Target, a DUF4258 domain-containing protein: MVVLSPLYSLHVSKHARERMEERRVSLDEVIEALEDPVQIVYDEENDVYLALGSNEIAVVYAARGRVVEIVTVLRRQEYEALVGRLQGRRYKVVY

Starting minibinder, 89 residues: QSLKELILDFADELAGEDPEVIRQIRAFAIYGQKMPPEIQVMAVAKAVRELSPEAQRKFRRFKRKFRAYMRAFAAAEAAGESPEAAAAQ

The two are predicted to dock like this:
Amino acid sequence: MVVLSPLYSLHVSKHARERMEERRVSLDEVIEALEDPVQIVYDEENDVYLALGSNEIAVVYAARGRVVEIVTVLRRQEYEALVGRLQGRRYKVVY
Amino acid sequence: QSLKELILDFADELAGEDPEVIRQIRAFAIYGQKMPPEIQVMAVAKAVRELSPEAQRKFRRFKRKFRAYMRAFAAAEAAGESPEAAAAQ
């Protein structure tokens, strides 16, 4: 399985870098979550996607064309607290 | 034809497949529009792996249309034009 394809340009915000450091989340794990999600929801109010990867890392990102800006990262529990109870009411299921 | 329309047309061809998977594919088309096109279609590809060989054959035809879409997208990028608008032509 190859994940080296430059399918998009990835920009990691300062906030996201800080959260990645705090949680010991590598850039490779972020890419893995983006490319192997088990759930994706769209937050219409903030115009961001929340992607939960099979690696149990959730990535919050904004996208424009082939540019992806990583806004923050979450562990699965934090993701579930944020979106799981409101799925269908606030967050639109994409995947 | 927009990528949204290409994906929805593909989903329409999947009558008889798992309805939950078809719903996911339609949701990609509707809510995934801002994703990079390659990521959006990769998610469709992942969903199709759970479906019949007939669905996978239909997906191969869809991939040919997607490649044509991406050729127009790339040409517009190189020319400094709106790639989404050009690719939808």
């Amino acid at each position: 399985m190859v994940v080296l394809s430059p399918l998009y340009s990835l920009h990691v915000s300062k906030h996201a870098r800080e959260r990645m450091e705090e949680r010991r989340v590598s850039l490779d794990e972020v890419i893995e979550a983006l490319e192997d999600p088990v759930q994706i929801v769209y937050d219409e109010e903030n115009d961001v996607y929340l992607a939960l990867g099979s690696n149990e890392i959730a990535v919050v990102y904004a996208a424009r064309g082939r540019v992806v800006e990583i806004v923050t990262v979450l562990r699965r529990q934090e993701y579930e607290a944020l979106v799981g109870r409101l799925q269908g009411r606030r967050y639109k299921v994409v995947y | 034809q927009s990528l949204k329309e290409l994906i929805l047309d593909f989903a329409d061809e999947l009558a008889g497949e798992d309805p939950e998977v078809i719903r996911q594919i339609r949701a990609f088309a509707i809510y995934g529009q801002k994703m990079p096109p390659e990521i959006q279609v990769m998610a469709v590809a992942k969903a199709v792996r759970e479906l019949s060989p007939e669905a996978q054959r239909k997906f191969r035809r869809f991939k040919r249309k997607f490649r044509a879409y991406m050729r127009a997208f790339a040409a517009a990028e190189a020319a400094g034009e709106s790639p989404e608008a050009a690719a939808a032509q």

The site spans target strands, loops and the end of a helix. It offers nonpolar and aromatic side chains, including L7, Y8, I40, Y49, V94 and Y95, alongside charged ones such as D36, D47 and R66.

Every structure and outcome here is a computed prediction, not a laboratory measurement. Each design makes replacements in the parent, the best binder so far, and is compared with it. The first parent is the starting sequence, which has no reliable placement on the target.

## Design 1: A27N+E84S

Problem: Could A27N+E84S give the binder a tighter hold on the target?

Solution: No, the predicted hold stays similar. Binder N27, in helix 2, rests against target V94, while S84, in the binder's helix 5, makes no lasting contact. The starting sequence remains the parent.

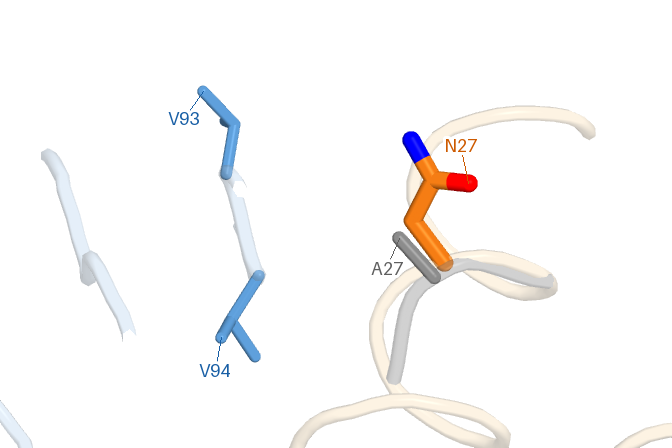
A27N near target V93 and V94, with the old side chain gray, the new one orange and target residues blue. Each close-up shows one of several predicted models, with close polar atoms joined by dashes; the text follows the consensus of the predictions, so the two can differ.

## Design 2: A43L

Problem: Relative to the parent, is A43L a tighter or a looser binder?

Solution: Far tighter, as modelled. The binder now has a defined placement, with L43 of helix 3 against target I40 and Y95. Leucine probably reaches a nonpolar patch that alanine is too short to fill. A43L is carried forward.

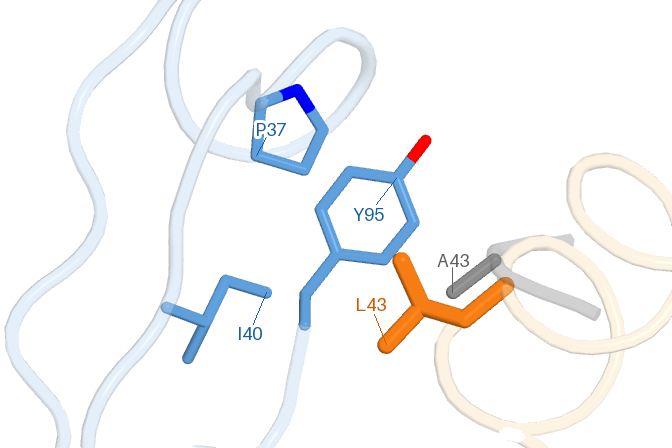
A43L beside target P37, I40 and Y95.

## Design 3: P36V

Problem: Does binding get worse or better with P36V?

Solution: Far worse, the prediction says. In the parent, loop residue P36 nestles against target Y8, R66 and V68; with valine, no reliable complex emerges. Valine is also nonpolar, so proline's ring shape or backbone restraint probably matters.

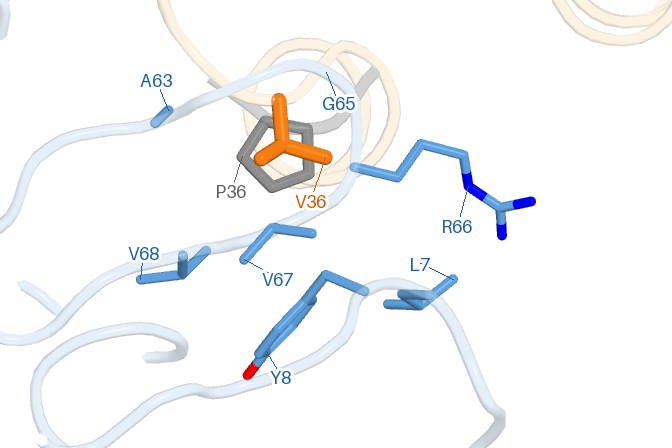
P36V among target Y8, R66 and V68.

## Design 4: E38Q

Problem: Is E38Q a poorer binder than the parent?

Solution: Yes, it is predicted to be poorer. Binder E38, in helix 3, touches target L7 and forms a salt bridge with target R66. Glutamine, similar in size but neutral, keeps only the L7 contact, which points to the lost charge pair as the cost.

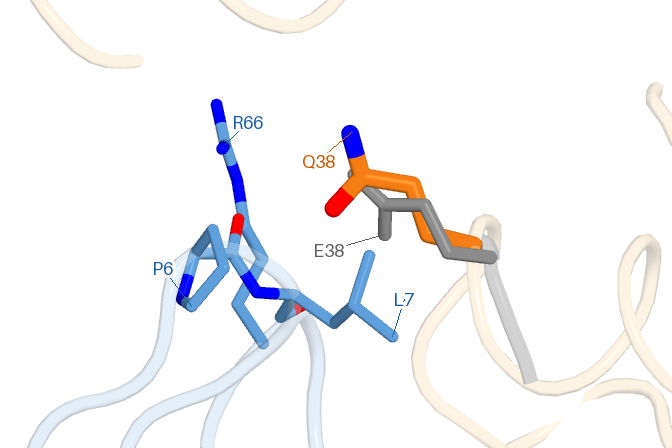
E38Q with target P6, L7 and R66.

## Design 5: M35Y

Problem: Which direction does binding move with M35Y?

Solution: Sharply downward, in the prediction. The binder's loop residue M35 lies against target I40 and Y49, whereas the tyrosine design cannot be placed with confidence. A rigid ring may not fit where flexible methionine does.

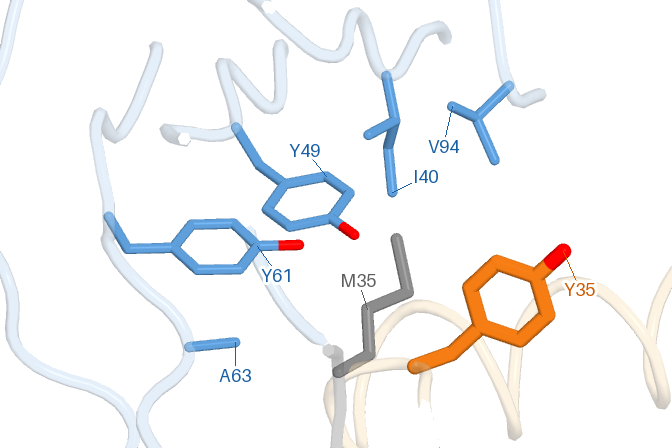
M35Y near target I40, Y49 and Y61.

## Design 6: E84L

Problem: Could E84L tighten the binder's hold?

Solution: No, the modelled hold is looser. Binder E84 only grazes target G65, and leucine finds no steady partner. So slight a contact does not readily explain the decline.

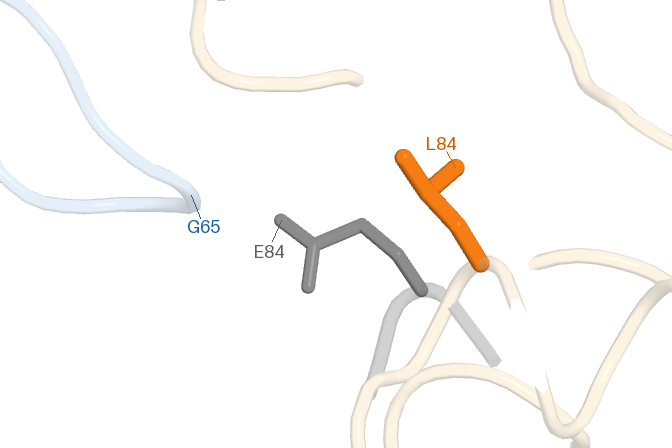
E84L near target G65.

## Design 7: P36K+E38H

Problem: Compared with the parent, does P36K+E38H bind more tightly or more loosely?

Solution: Far more loosely, by prediction, with no dependable placement. The binder gives up both the proline that fits against target Y8, R66 and V68 and the glutamate that pairs with R66. Their shares of the loss cannot be separated.

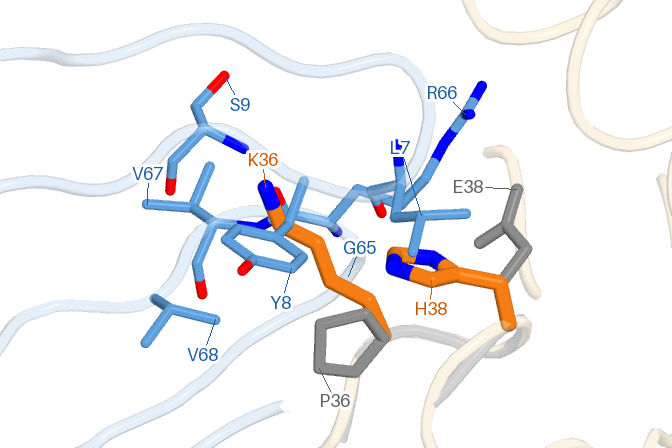
P36K+E38H laid onto the parent's pose, with target L7, Y8, R66 and V68.

## Design 8: L43R

Problem: Is binding better or worse with L43R?

Solution: Much worse, as computed. The parent's L43 covers target I40 and Y95, but the arginine design has no settled position. Burying a charge on this largely nonpolar patch is probably costly.

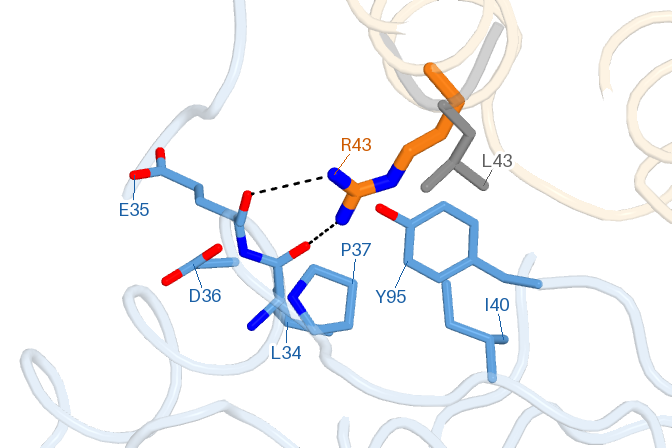
L43R with target D36, P37, I40 and Y95.

## Design 9: P36Q

Problem: Does P36Q make a poorer binder than the parent?

Solution: Yes, a far poorer one is predicted. Proline's fit against target Y8, R66 and V68 gives way to an uncertain complex. Flexible, polar glutamine presumably supplies neither the compact shape nor the loop stiffness.

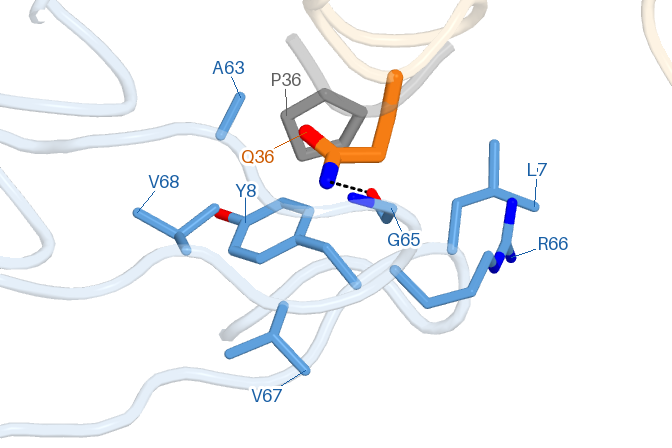
P36Q beside target Y8, R66 and V68.

## Design 10: A47L

Problem: Which way does binding move with A47L?

Solution: Upward, in the prediction. Binder A47, in helix 3, has no steady contact, while leucine reaches target Y95. Binder F28 loses its contact with that tyrosine, and binder L43 with target I40, but the new packing seems to outweigh both. A47L joins the parent.

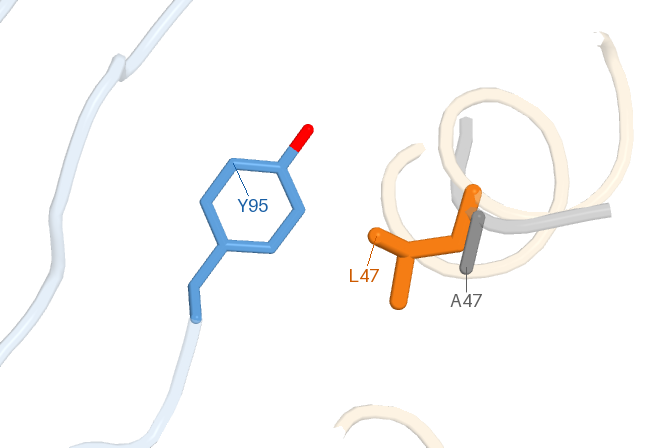
A47L next to target Y95.

## Design 11: K46H+L47I

Problem: Could K46H+L47I give a firmer hold on the target?

Solution: No, the expected hold is far looser, and the placement becomes unreliable. In the parent, K46 forms a salt bridge with target D36 and L47 leans on target Y95. Shorter, mostly neutral histidine may forfeit the bridge, or isoleucine's branching may fit badly; neither is tested alone.

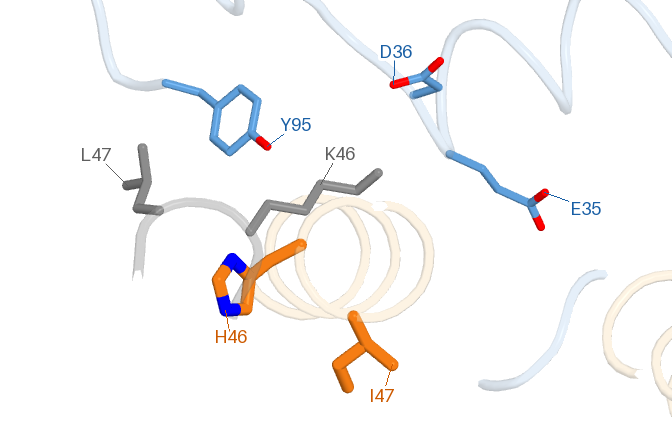
K46H+L47I with target E35, D36 and Y95.

## Design 12: M42H+E77R

Problem: Relative to the parent, is M42H+E77R a tighter or a looser binder?

Solution: Much looser, as modelled. Binder H42 keeps methionine's contact with target E35 and adds a hydrogen bond to its backbone. In helix 4, however, E77's salt bridge to target R66 becomes a meeting of two positive charges. Binder F73 and E84 lose contact with target G65, although binder K34 gains a hydrogen bond to target Y42. Repulsion is a plausible cause, but neither replacement is isolated.

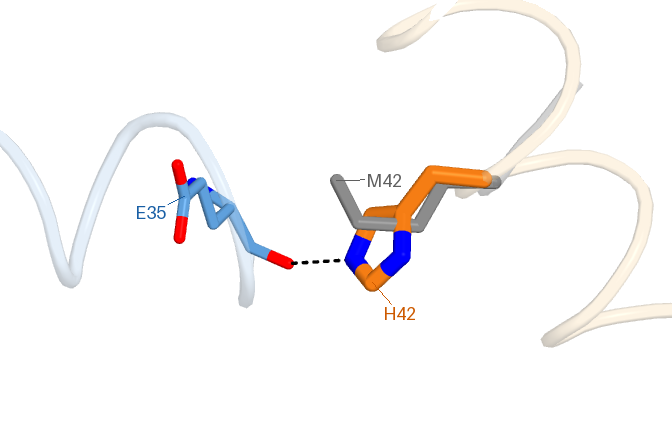
M42H beside target E35.

## Design 13: P36F

Problem: Does binding worsen or improve with P36F?

Solution: It is predicted to worsen greatly. No trustworthy arrangement replaces proline's contacts with target Y8, R66 and V68. With valine, glutamine and phenylalanine all faring badly, this loop seems to need proline's particular geometry.

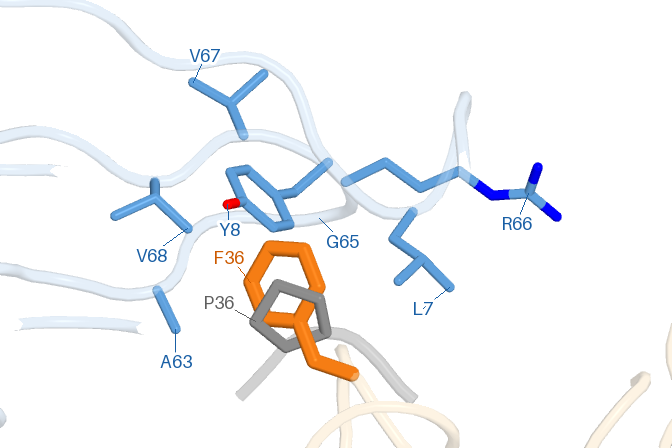
P36F among target Y8, R66 and V68.

## Design 14: F28I

Problem: Is F28I a poorer binder than the parent?

Solution: No, it is predicted to be better. Both side chains reach target V94 from helix 2, and the gains lie elsewhere: binder E38 and M70 pack against target R66, and binder L43 regains target I40. The smaller residue may let the binder seat more closely. F28I is kept.

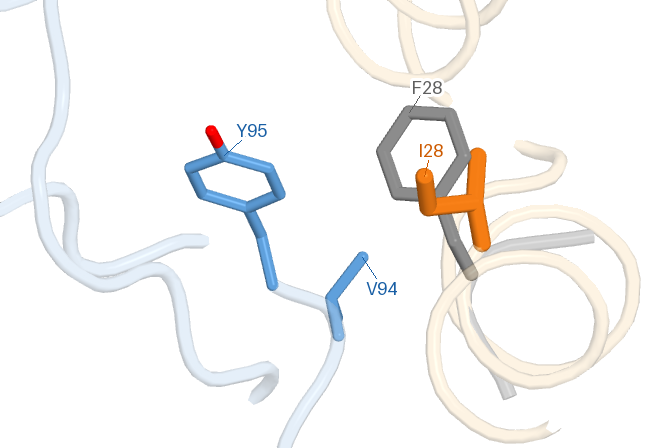
F28I near target V94 and Y95.

## Design 15: Q33E

Problem: In which direction does Q33E move binding?

Solution: Nowhere; predicted binding stays about flat. Glutamine and glutamate alike only brush target Y49 from this binder loop, so the added charge seems to matter little. The parent keeps Q33.

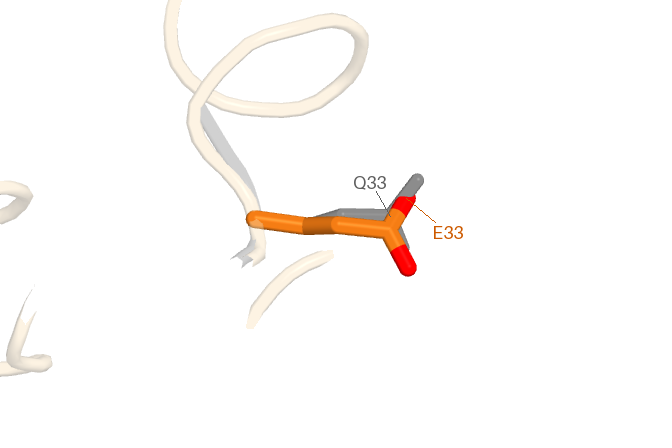
Q33E, with no target residue close enough to be drawn.

## Design 16: L43D

Problem: Could L43D strengthen the hold on the target?

Solution: No, the computed hold is far looser. Binder L43 sits against target P37, I40 and Y95, and aspartate leaves no convincing complex. Together with alanine and arginine, this suggests a need for both reach and nonpolar character.

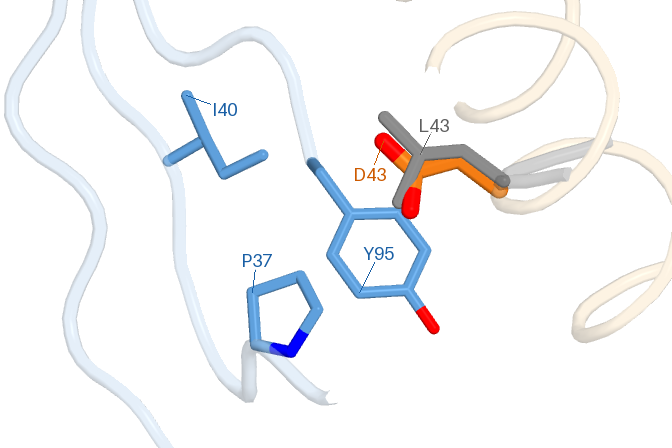
L43D laid onto the parent's pose, with target P37, I40 and Y95.

## Design 17: A27N+L47V

Problem: Is A27N+L47V a tighter or a looser binder than the parent?

Solution: Tighter, by prediction. Binder A27 only skims target V93 and V94, whereas N27 settles against V94 as binder I28 eases off it. Binder V47 keeps leucine's contact with target Y95. Neither replacement can take sole credit, and both are carried forward.

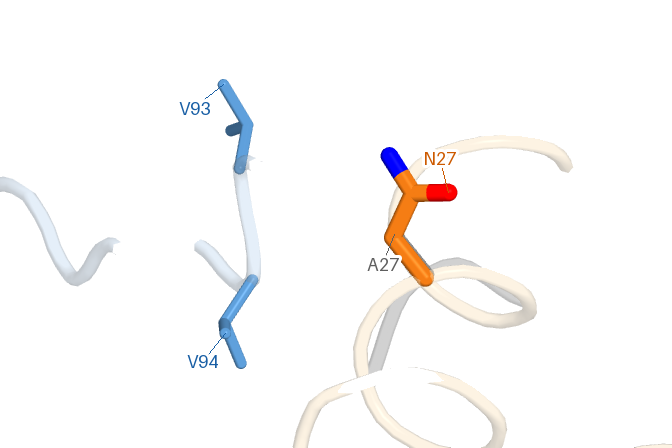
A27N beside target V93 and V94.

## Design 18: G32V

Problem: Does binding get better or worse with G32V?

Solution: Far worse, as modelled. Binder G32 lightly touches target Y49 and V94, and the valine design has no clear placement. The loop may lack room for a side chain, or need a bend that glycine makes easily.

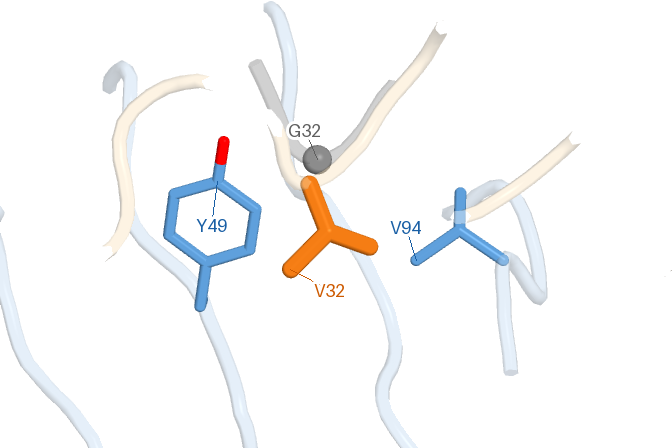
G32V near target Y49 and V94.

## Design 19: I28E

Problem: Is I28E a poorer binder than the parent?

Solution: Yes, far poorer in the prediction. Binder I28 lies at the fringe of target V94 and Y95, whereas E28 hydrogen bonds to target S5 and touches target L7. Binder N27 also loses target V94. Such different partners suggest that the charge shifts the binder into a less favorable pose. The replacement is not kept.

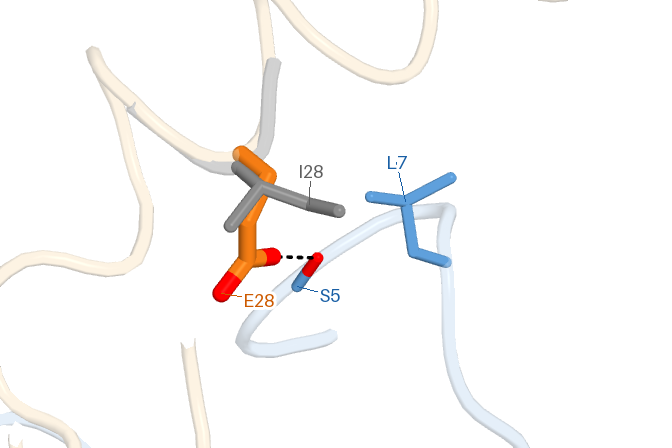
I28E near target S5 and L7, with the parent laid onto the new pose.

## What the target wants

The best overall is design 17, which carries A27N+F28I+A43L+A47V relative to the start and is predicted to bind far better: QSLKELILDFADELAGEDPEVIRQIRNIAIYGQKMPPEIQVMLVAKVVRELSPEAQRKFRRFKRKFRAYMRAFAAAEAAGESPEAAAAQ

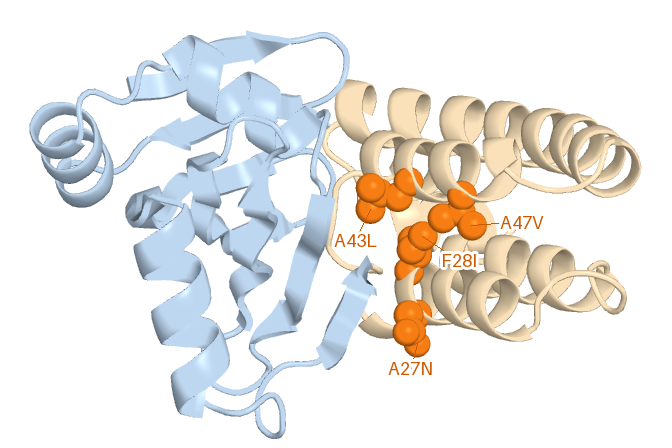
The whole final complex, with the target pale blue, the binder pale orange and side chains that differ from the start as orange spheres.

The predictions favor a nonpolar face on binder helix 3. Leucine at 43, against target P37, I40 and Y95, gives the clearest gain, and leucine or valine at 47 extends the cover over Y95. In binder helix 2, isoleucine is preferred at 28, and N27 meets target V94 in the best design.

In the binder loop between these helices, the predictions favor glycine at 32, methionine at 35 and proline at 36. Binder Y31 and K34 add backbone hydrogen bonds to target Y49, and K34 pairs with target D47, though neither position is varied.

The favored charges complement the target's: binder E38 and E77 pair with target R66, and binder K46 with target D36. Of these three, only E38 is tested alone.

The predictions argue against a charge at binder position 43, glutamate at 28, bulkier residues at 32 and 35, any tested substitute for P36, and neutralizing or reversing the negative charges that face target R66.